Side-chain swaps in a nanobody against a bacterial HicB family antitoxin

Target, the HicB family antitoxin of a toxin-antitoxin system: MKDVMFYKDFIGSIHYSTEDEIFFGKIEGIDDLVSFEGSSVEELKASFHEAVEDYLELCKLNQKEPQKAYKGNFNIRISPELHKQAVREATVKGISLNQFVESAIKEKVSASKNN

Starting binder, a 124-residue nanobody (VHH): DVQLVESGGGLVQPGGSLRLSCAASGRTFRIRIQGWFRQAPGKEREFIGAILIRAGEPYYAVSEKGRFTISRDNSKNTLYLQMNSLRPEDTAVYYCAAEVSRVFSPSGDGLGYWGQGTLVTVSS

This is the structural model for those sequences.
Amino acid sequence: MKDVMFYKDFIGSIHYSTEDEIFFGKIEGIDDLVSFEGSSVEELKASFHEAVEDYLELCKLNQKEPQKAYKGNFNIRISPELHKQAVREATVKGISLNQFVESAIKEKVSASKNN
Amino acid sequence: DVQLVESGGGLVQPGGSLRLSCAASGRTFRIRIQGWFRQAPGKEREFIGAILIRAGEPYYAVSEKGRFTISRDNSKNTLYLQMNSLRPEDTAVYYCAAEVSRVFSPSGDGLGYWGQGTLVTVSS
């Protein structure tokens, strides 16, 4: 299970420092380092939300478009046999490999939501 | 106010090591994030890395190859940059920066506090 939080399309990481007895994290997938911390789970969640709002406000003040964690581009590594099968299936269906992979991901995501 | 003063720059031979210091003074309790940048002659400012002061966790630029280490002595309010295996391409003015908000931009734009920089020259 991944220890992450979601707010307004941002992902916040969760870590614990036993030395300082504090939870901490940062916003993932953007270039800026946006950090937050808390002594409890409740405080950490509140700090994460505040960090997102601070980032958005700074972007607005600087007339900068907020970065998105998800740009729709990513790299994967799969077995050569699975790669071959995916290319063959895409070809039979008359679509690109990208279109085939996107549809497979959509089906997998939709199945999780229908649980 | 927060003031930052870098030190430790100088001339060093290729393959050598150097440790830069950045002493913070003033209202240092407000600093959340400190980091290092550098600017070589005729080049754009380059982010090296930053440290989350409360968690003690350093974060490095994606381009960083592991020759540099960032640390902080919180009791002295001093940030360090340990540079090993130095090369002529590392010649630059090295800057310390600090931010009191939760957001620290690798571009350096809008960061609240900067030192005046310390020159590192790597040459035979």

The site on the target centres on the stretch from D31 to E37, which runs from a loop into a strand and places hydrophobic L33 between acidic residues. It also takes in the strand residues I22, F24 and K26, and a helical surface bearing E50, A51, D54, Y55 and L58. In the starting complex, the binder's CDR2 covers target I22, F24 and K26, while CDR3 forms backbone hydrogen bonds with target L33 and S35 and reaches the helix.

All structures and binding effects here are computational predictions, with no experimental measurements behind them. Numbering is sequential along each chain and follows no antibody scheme. Each variant is built on and compared with the template, the best design up to that point.

The first variant swaps A to P at position 55, R to L at position 102 and S to T at position 105. Relative to the template, the set is likely very detrimental to binding. In the template, binder A55 rests on target F24, S105 grazes target D32, and R102 forms salt bridges with target E50 and D54. Leucine cannot replace those bridges, and proline may strain CDR2, but the variant has no reliable modelled pose and the causes cannot be separated.

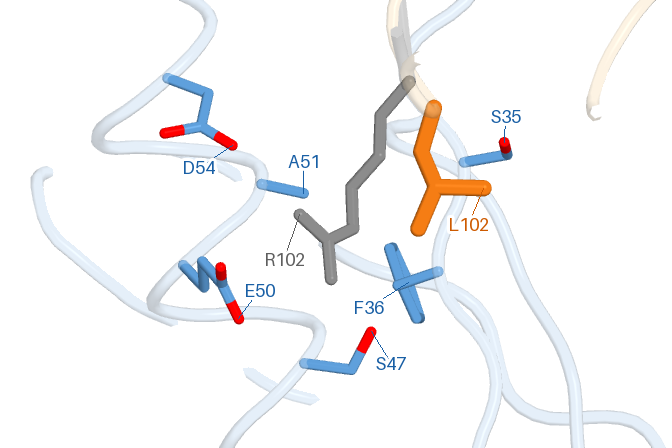
R to L at position 102 is shown near target S35, E50 and D54, with the old side chain gray, the new one orange and target residues blue. Dashes in these pictures mark polar contacts in a single prediction; only those that persist from model to model count as bonds in the text.

When E to R at position 57, S to Q at position 105 and G to P at position 112 are introduced, the predicted complex is tighter. Binder Q105 reaches target L58, whereas serine only brushed target D32. R57 makes little contact, like the glutamate before it, but its charge may suit this acidic target. Neither residue at 112 holds a contact. No single swap can be credited, and all three enter the template.

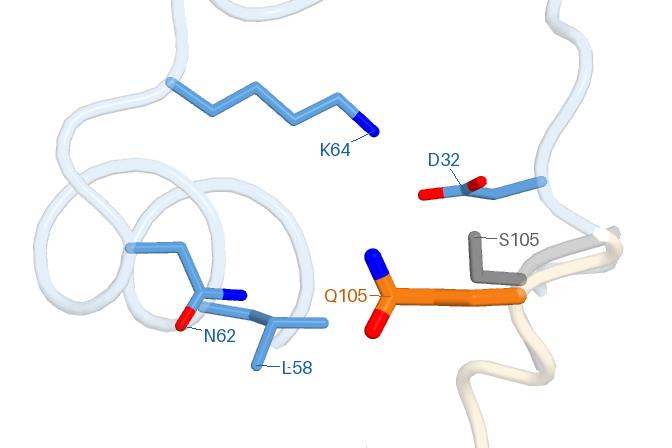
S to Q at position 105 is shown with target D32, L58 and N62.

Incorporating R to H at position 54 and F to H at position 104 is expected to reduce affinity sharply. In the template, binder R54 forms a salt bridge with target E37, and the F104 backbone hydrogen-bonds to target L33. The variant cannot be placed with confidence, so a lost charge pair and disturbed backbone pairing both remain possible explanations.

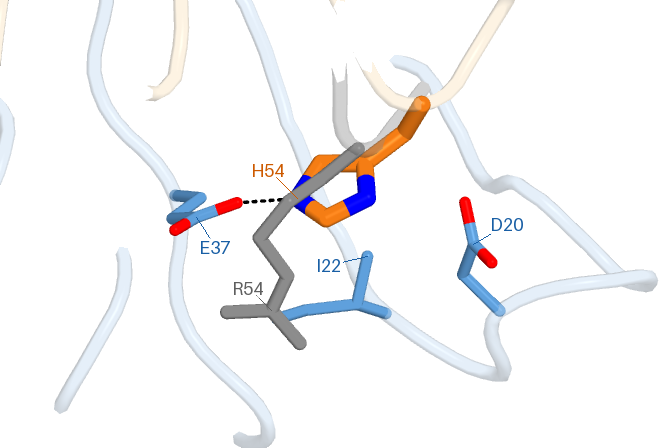
R to H at position 54 is shown with target D20, I22 and E37.

With R to Y at position 32 and V to Y at position 103 in place, the nanobody is predicted to bind far worse. Binder R32 had paired with target E37, and V103 had nestled among target V34, D54, Y55 and L58. Tyrosine removes the charge at the first position and may be too bulky for the second, although no dependable pose is available to show either effect.

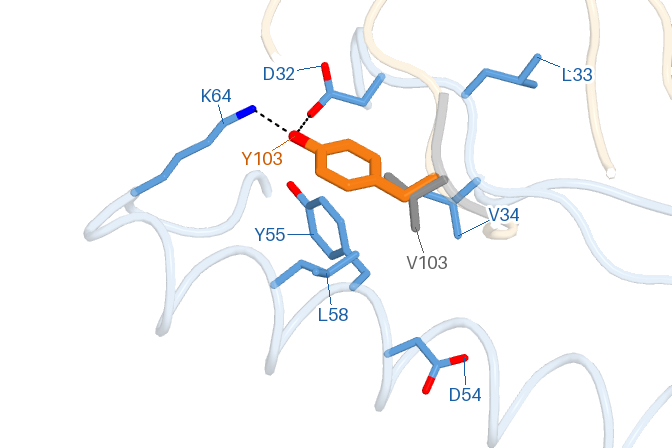
V to Y at position 103 is shown with target V34, D54, Y55 and L58.

Swapping R to W at position 57 leaves predicted binding essentially unchanged. The tryptophan lies against target H15 and F24, which the arginine only skims. The added aromatic contact brings no evident benefit, perhaps because it comes at the cost of a positive charge, and the template keeps R57.

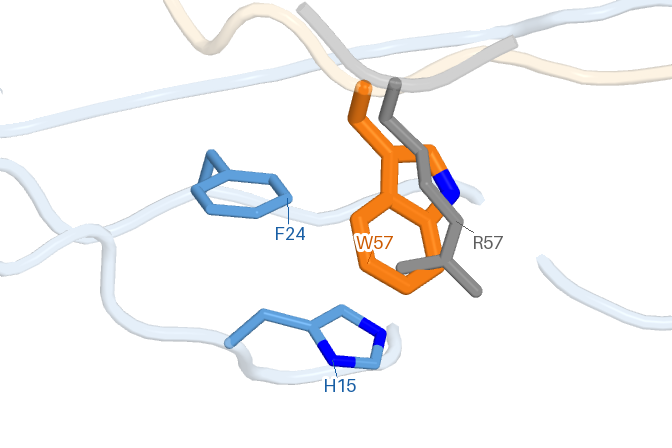
R to W at position 57 is shown with target H15 and F24.

R to H at position 102, compared with the template, is predicted to enhance affinity. The arginine formed salt bridges with target E50 and D54 and a hydrogen bond to target S47. Histidine gives these up but keeps the backbone pairing with target S35, adds hydrogen bonds to the S35 backbone and to E50, and fits against target F36 and the helix. A compact polar ring seems to suit this space between strand and helix better than a long charged chain. Elsewhere, binder R54 gains a salt bridge with target E43. H102 joins the template.

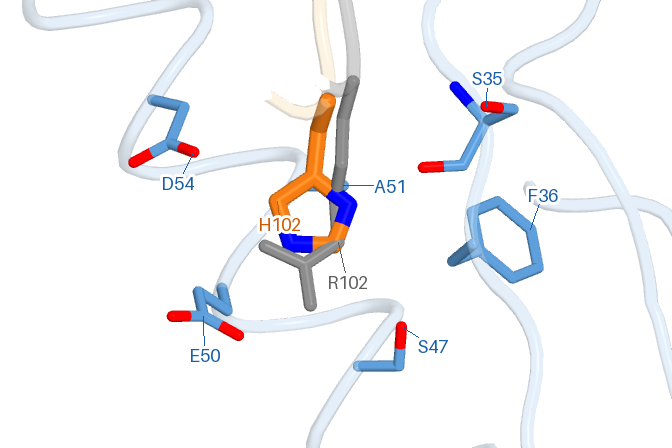
R to H at position 102 is shown with target S35, F36, E50 and D54.

F to S at position 104 is likely to be highly detrimental to binding. In the template, binder F104 both lies against target L33 and pairs with its backbone, while the serine variant yields no trustworthy pose. Serine could in principle make the same backbone bond, so the result suggests that the large hydrophobic side chain matters, either by covering target L33 or by holding CDR3 in shape.

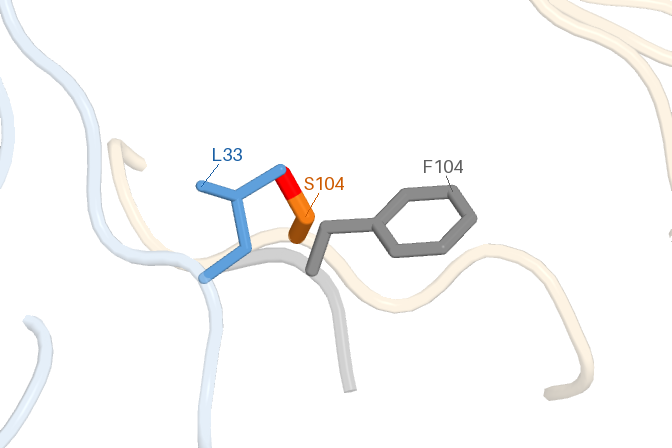
F to S at position 104 is shown with target L33.

When V to T at position 100 and P to Y at position 106 are introduced, the modelled complex is about as tight as before. Binder position 100 has no lasting contact in either form. Y106 keeps the proline's contacts with target D31 and D32, reaches target L33 and adds a backbone hydrogen bond to D32. The broader contact yields no net gain for this pair, and the template stands.

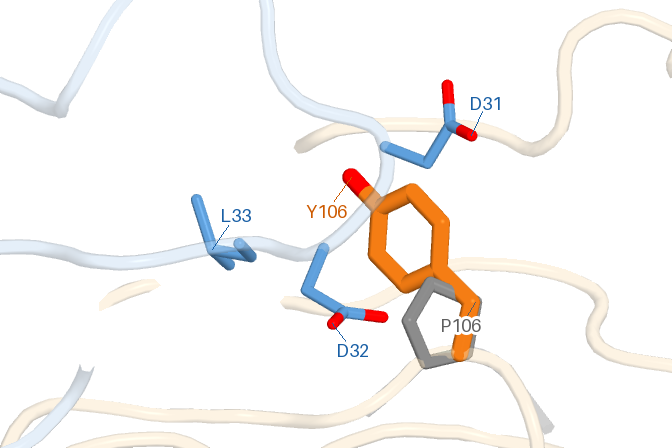
P to Y at position 106 is shown with target D31, D32 and L33.

Incorporating I to D at position 33, L to D at position 52 and H to Y at position 102 is expected to lower affinity greatly. In the template, binder I33 lightly touches target L33 and S35, and L52 sits against target S35. Aspartates here would bring negative charge to a partly hydrophobic patch on an acidic target, and tyrosine may not reproduce the hydrogen bonds of H102. Both ideas are inferences, since the variant finds no convincing pose.

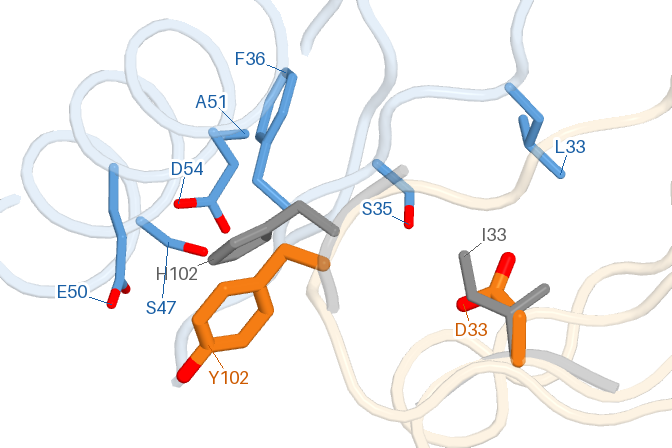
H to Y at position 102 and I to D at position 33 are shown near target L33, S35 and E50, with the variant laid onto the earlier design's pose.

With R to N at position 32 in place, the nanobody is predicted to bind worse. Binder R32 forms a salt bridge with target E37, whereas the shorter, neutral asparagine makes no stable contact. Binder R54 switches its salt bridge from target E43 to E37, apparently without making up the loss, and H102 loses touch with target S47. This single swap supports keeping a long, positive side chain at 32.

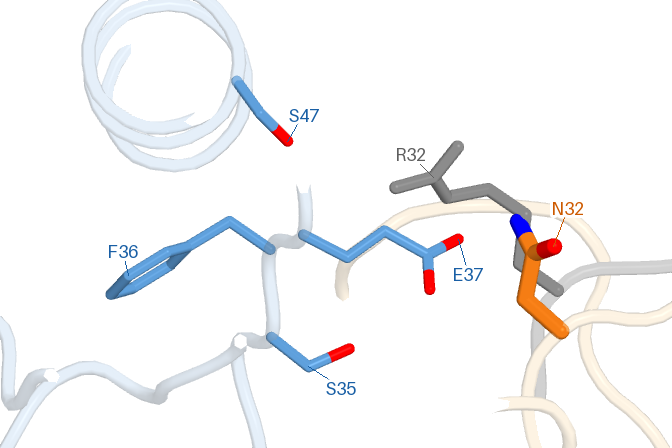
R to N at position 32 is shown with target S35, F36 and E37.

Swapping R to Q at position 32, H to W at position 102 and P to Y at position 106 greatly weakens predicted binding. Binder Q32 only grazes target E37, and its salt bridge is gone. W102 packs broadly and retains the backbone pairing with target S35, but lacks histidine's other hydrogen bonds. Y106 again contacts target D31, D32 and L33. Extra packing seems a poor substitute for the lost polar interactions.

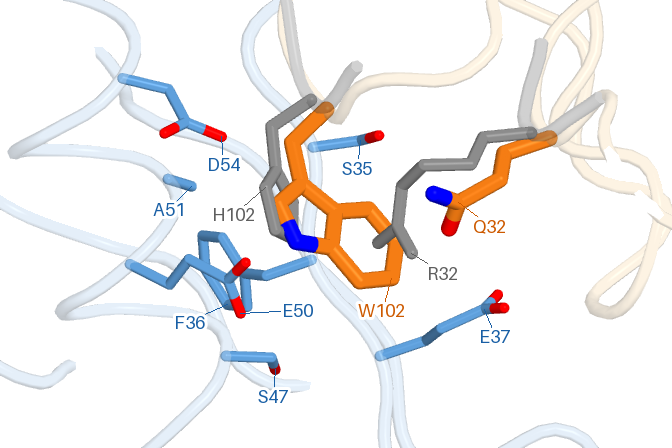
H to W at position 102 and R to Q at position 32 are shown with target S35, E37 and E50.

The combination of A to R at position 50, R to W at position 57 and H to S at position 102 is predicted to reduce affinity substantially. Binder R50 gains a hydrogen bond to target S35, and W57 spreads from target F24 onto H15, G25 and K26. S102, however, keeps only the backbone pairing and a contact with target A51. The pose shifts, breaking the bridge from binder R32 to target E37 and pulling P106 off target D31 and D32. Any of the swaps could drive that movement.

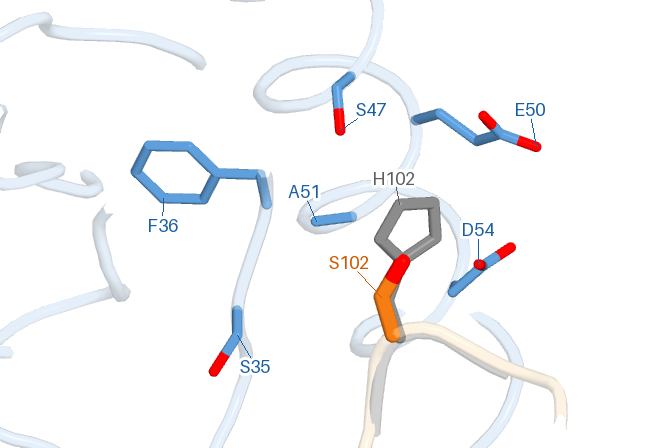
H to S at position 102 is shown with target S35, E50 and A51.

I to W at position 53 together with Q to S at position 105 is likely neutral for binding. Neither residue at binder position 53 engages the target steadily, and S105 trades the contact with target L58 for a faint one with target D32. A new salt bridge from framework R72 of the binder to target D20 may offset that loss. Neither swap is kept.

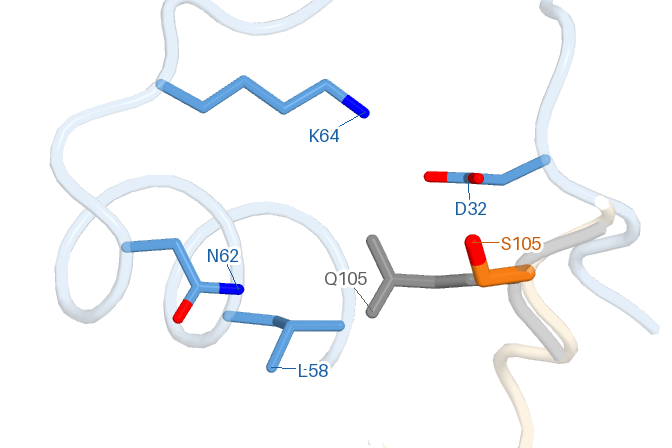
Q to S at position 105 is shown with target D32, L58 and N62.

When R to K at position 54 and P to K at position 106 are introduced, computed binding is little different. Binder K54 still lies against target I22 and E37 but lacks the arginine's salt bridge with target E43. K106 keeps the proline's contacts and adds hydrogen bonds with target D31 and D32. The changes may cancel or may each be small, and the template is retained.

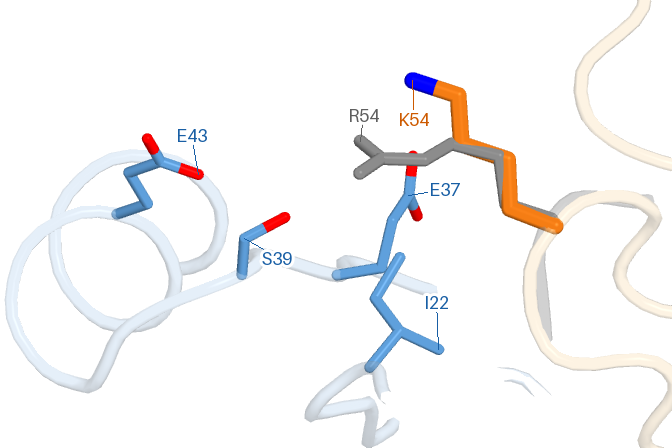
R to K at position 54 is shown with target I22, E37 and E43.

Incorporating R to H at position 54 alone is not expected to alter affinity appreciably. Histidine loses the bridge to target E43 but hydrogen-bonds to target D20 and contacts target I22, F24 and E37. R54 stays in the template. This tolerance points to position 104 as the likelier cause of the earlier loss with two histidines, although the template has changed since.

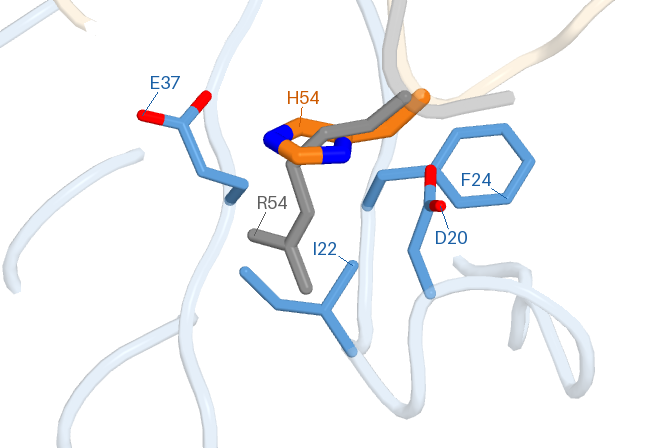
R to H at position 54 is shown near target D20, I22, F24 and E37, with the old binder laid onto the new pose.

With Q to M at position 34 and P to Y at position 106 in place, the nanobody is predicted to bind better. Binder Y106 adds contact with target L33 and a backbone hydrogen bond to target D32, plausibly because tyrosine has the amide hydrogen that proline lacks. Binder I33 settles on target L33, R54 bridges to target E37 instead of E43, and R72 pairs with target D20. Position 34 holds no contact before or after. Since Y106 gave no gain alongside T100, M34 may help indirectly, but the contacts do not explain the difference. Both swaps are carried forward.

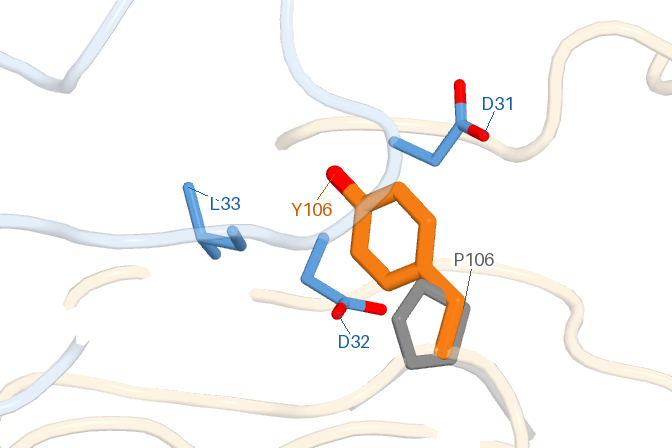
P to Y at position 106 is shown beside target D31, D32 and L33.

The best design overall carries R57, Q105, P112, H102, M34 and Y106, and is predicted to bind far better than the starting nanobody, with a confidently modelled interface. Its sequence is: DVQLVESGGGLVQPGGSLRLSCAASGRTFRIRIMGWFRQAPGKEREFIGAILIRAGRPYYAVSEKGRFTISRDNSKNTLYLQMNSLRPEDTAVYYCAAEVSHVFQYSGDGLPYWGQGTLVTVSS

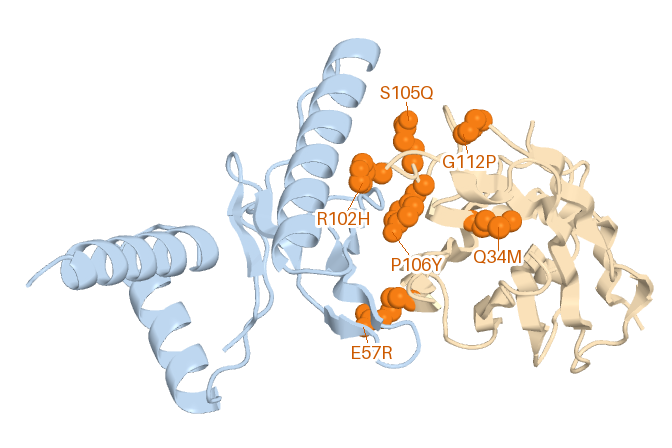
The whole final complex is shown with the target pale blue, the binder pale orange and the side chains that differ from the start as orange spheres.

Against this target, the predictions favor a CDR3 that pairs its backbone with target L33 and S35 and fits closely around them. Single swaps give the clearest support to three binder residues: histidine at 102, which both packs and hydrogen-bonds between strand and helix; hydrophobic phenylalanine at 104, over target L33; and arginine at 32, opposite target E37. Evidence from combined swaps also favors a small hydrophobic residue at 103, nonpolar residues at 33 and 52, and tyrosine at 106 together with methionine at 34. Binder positions 53, 54, 57 and 105 appear more tolerant.

The predictions disfavor removing the charge at binder position 32 or putting a small polar residue at 104. Less certainly, they argue against acids at 33 and 52, bulk at 103, and leucine, serine or larger aromatics at 102. Added contact alone does not reliably improve predicted affinity, particularly when it costs a well-placed hydrogen bond or salt bridge.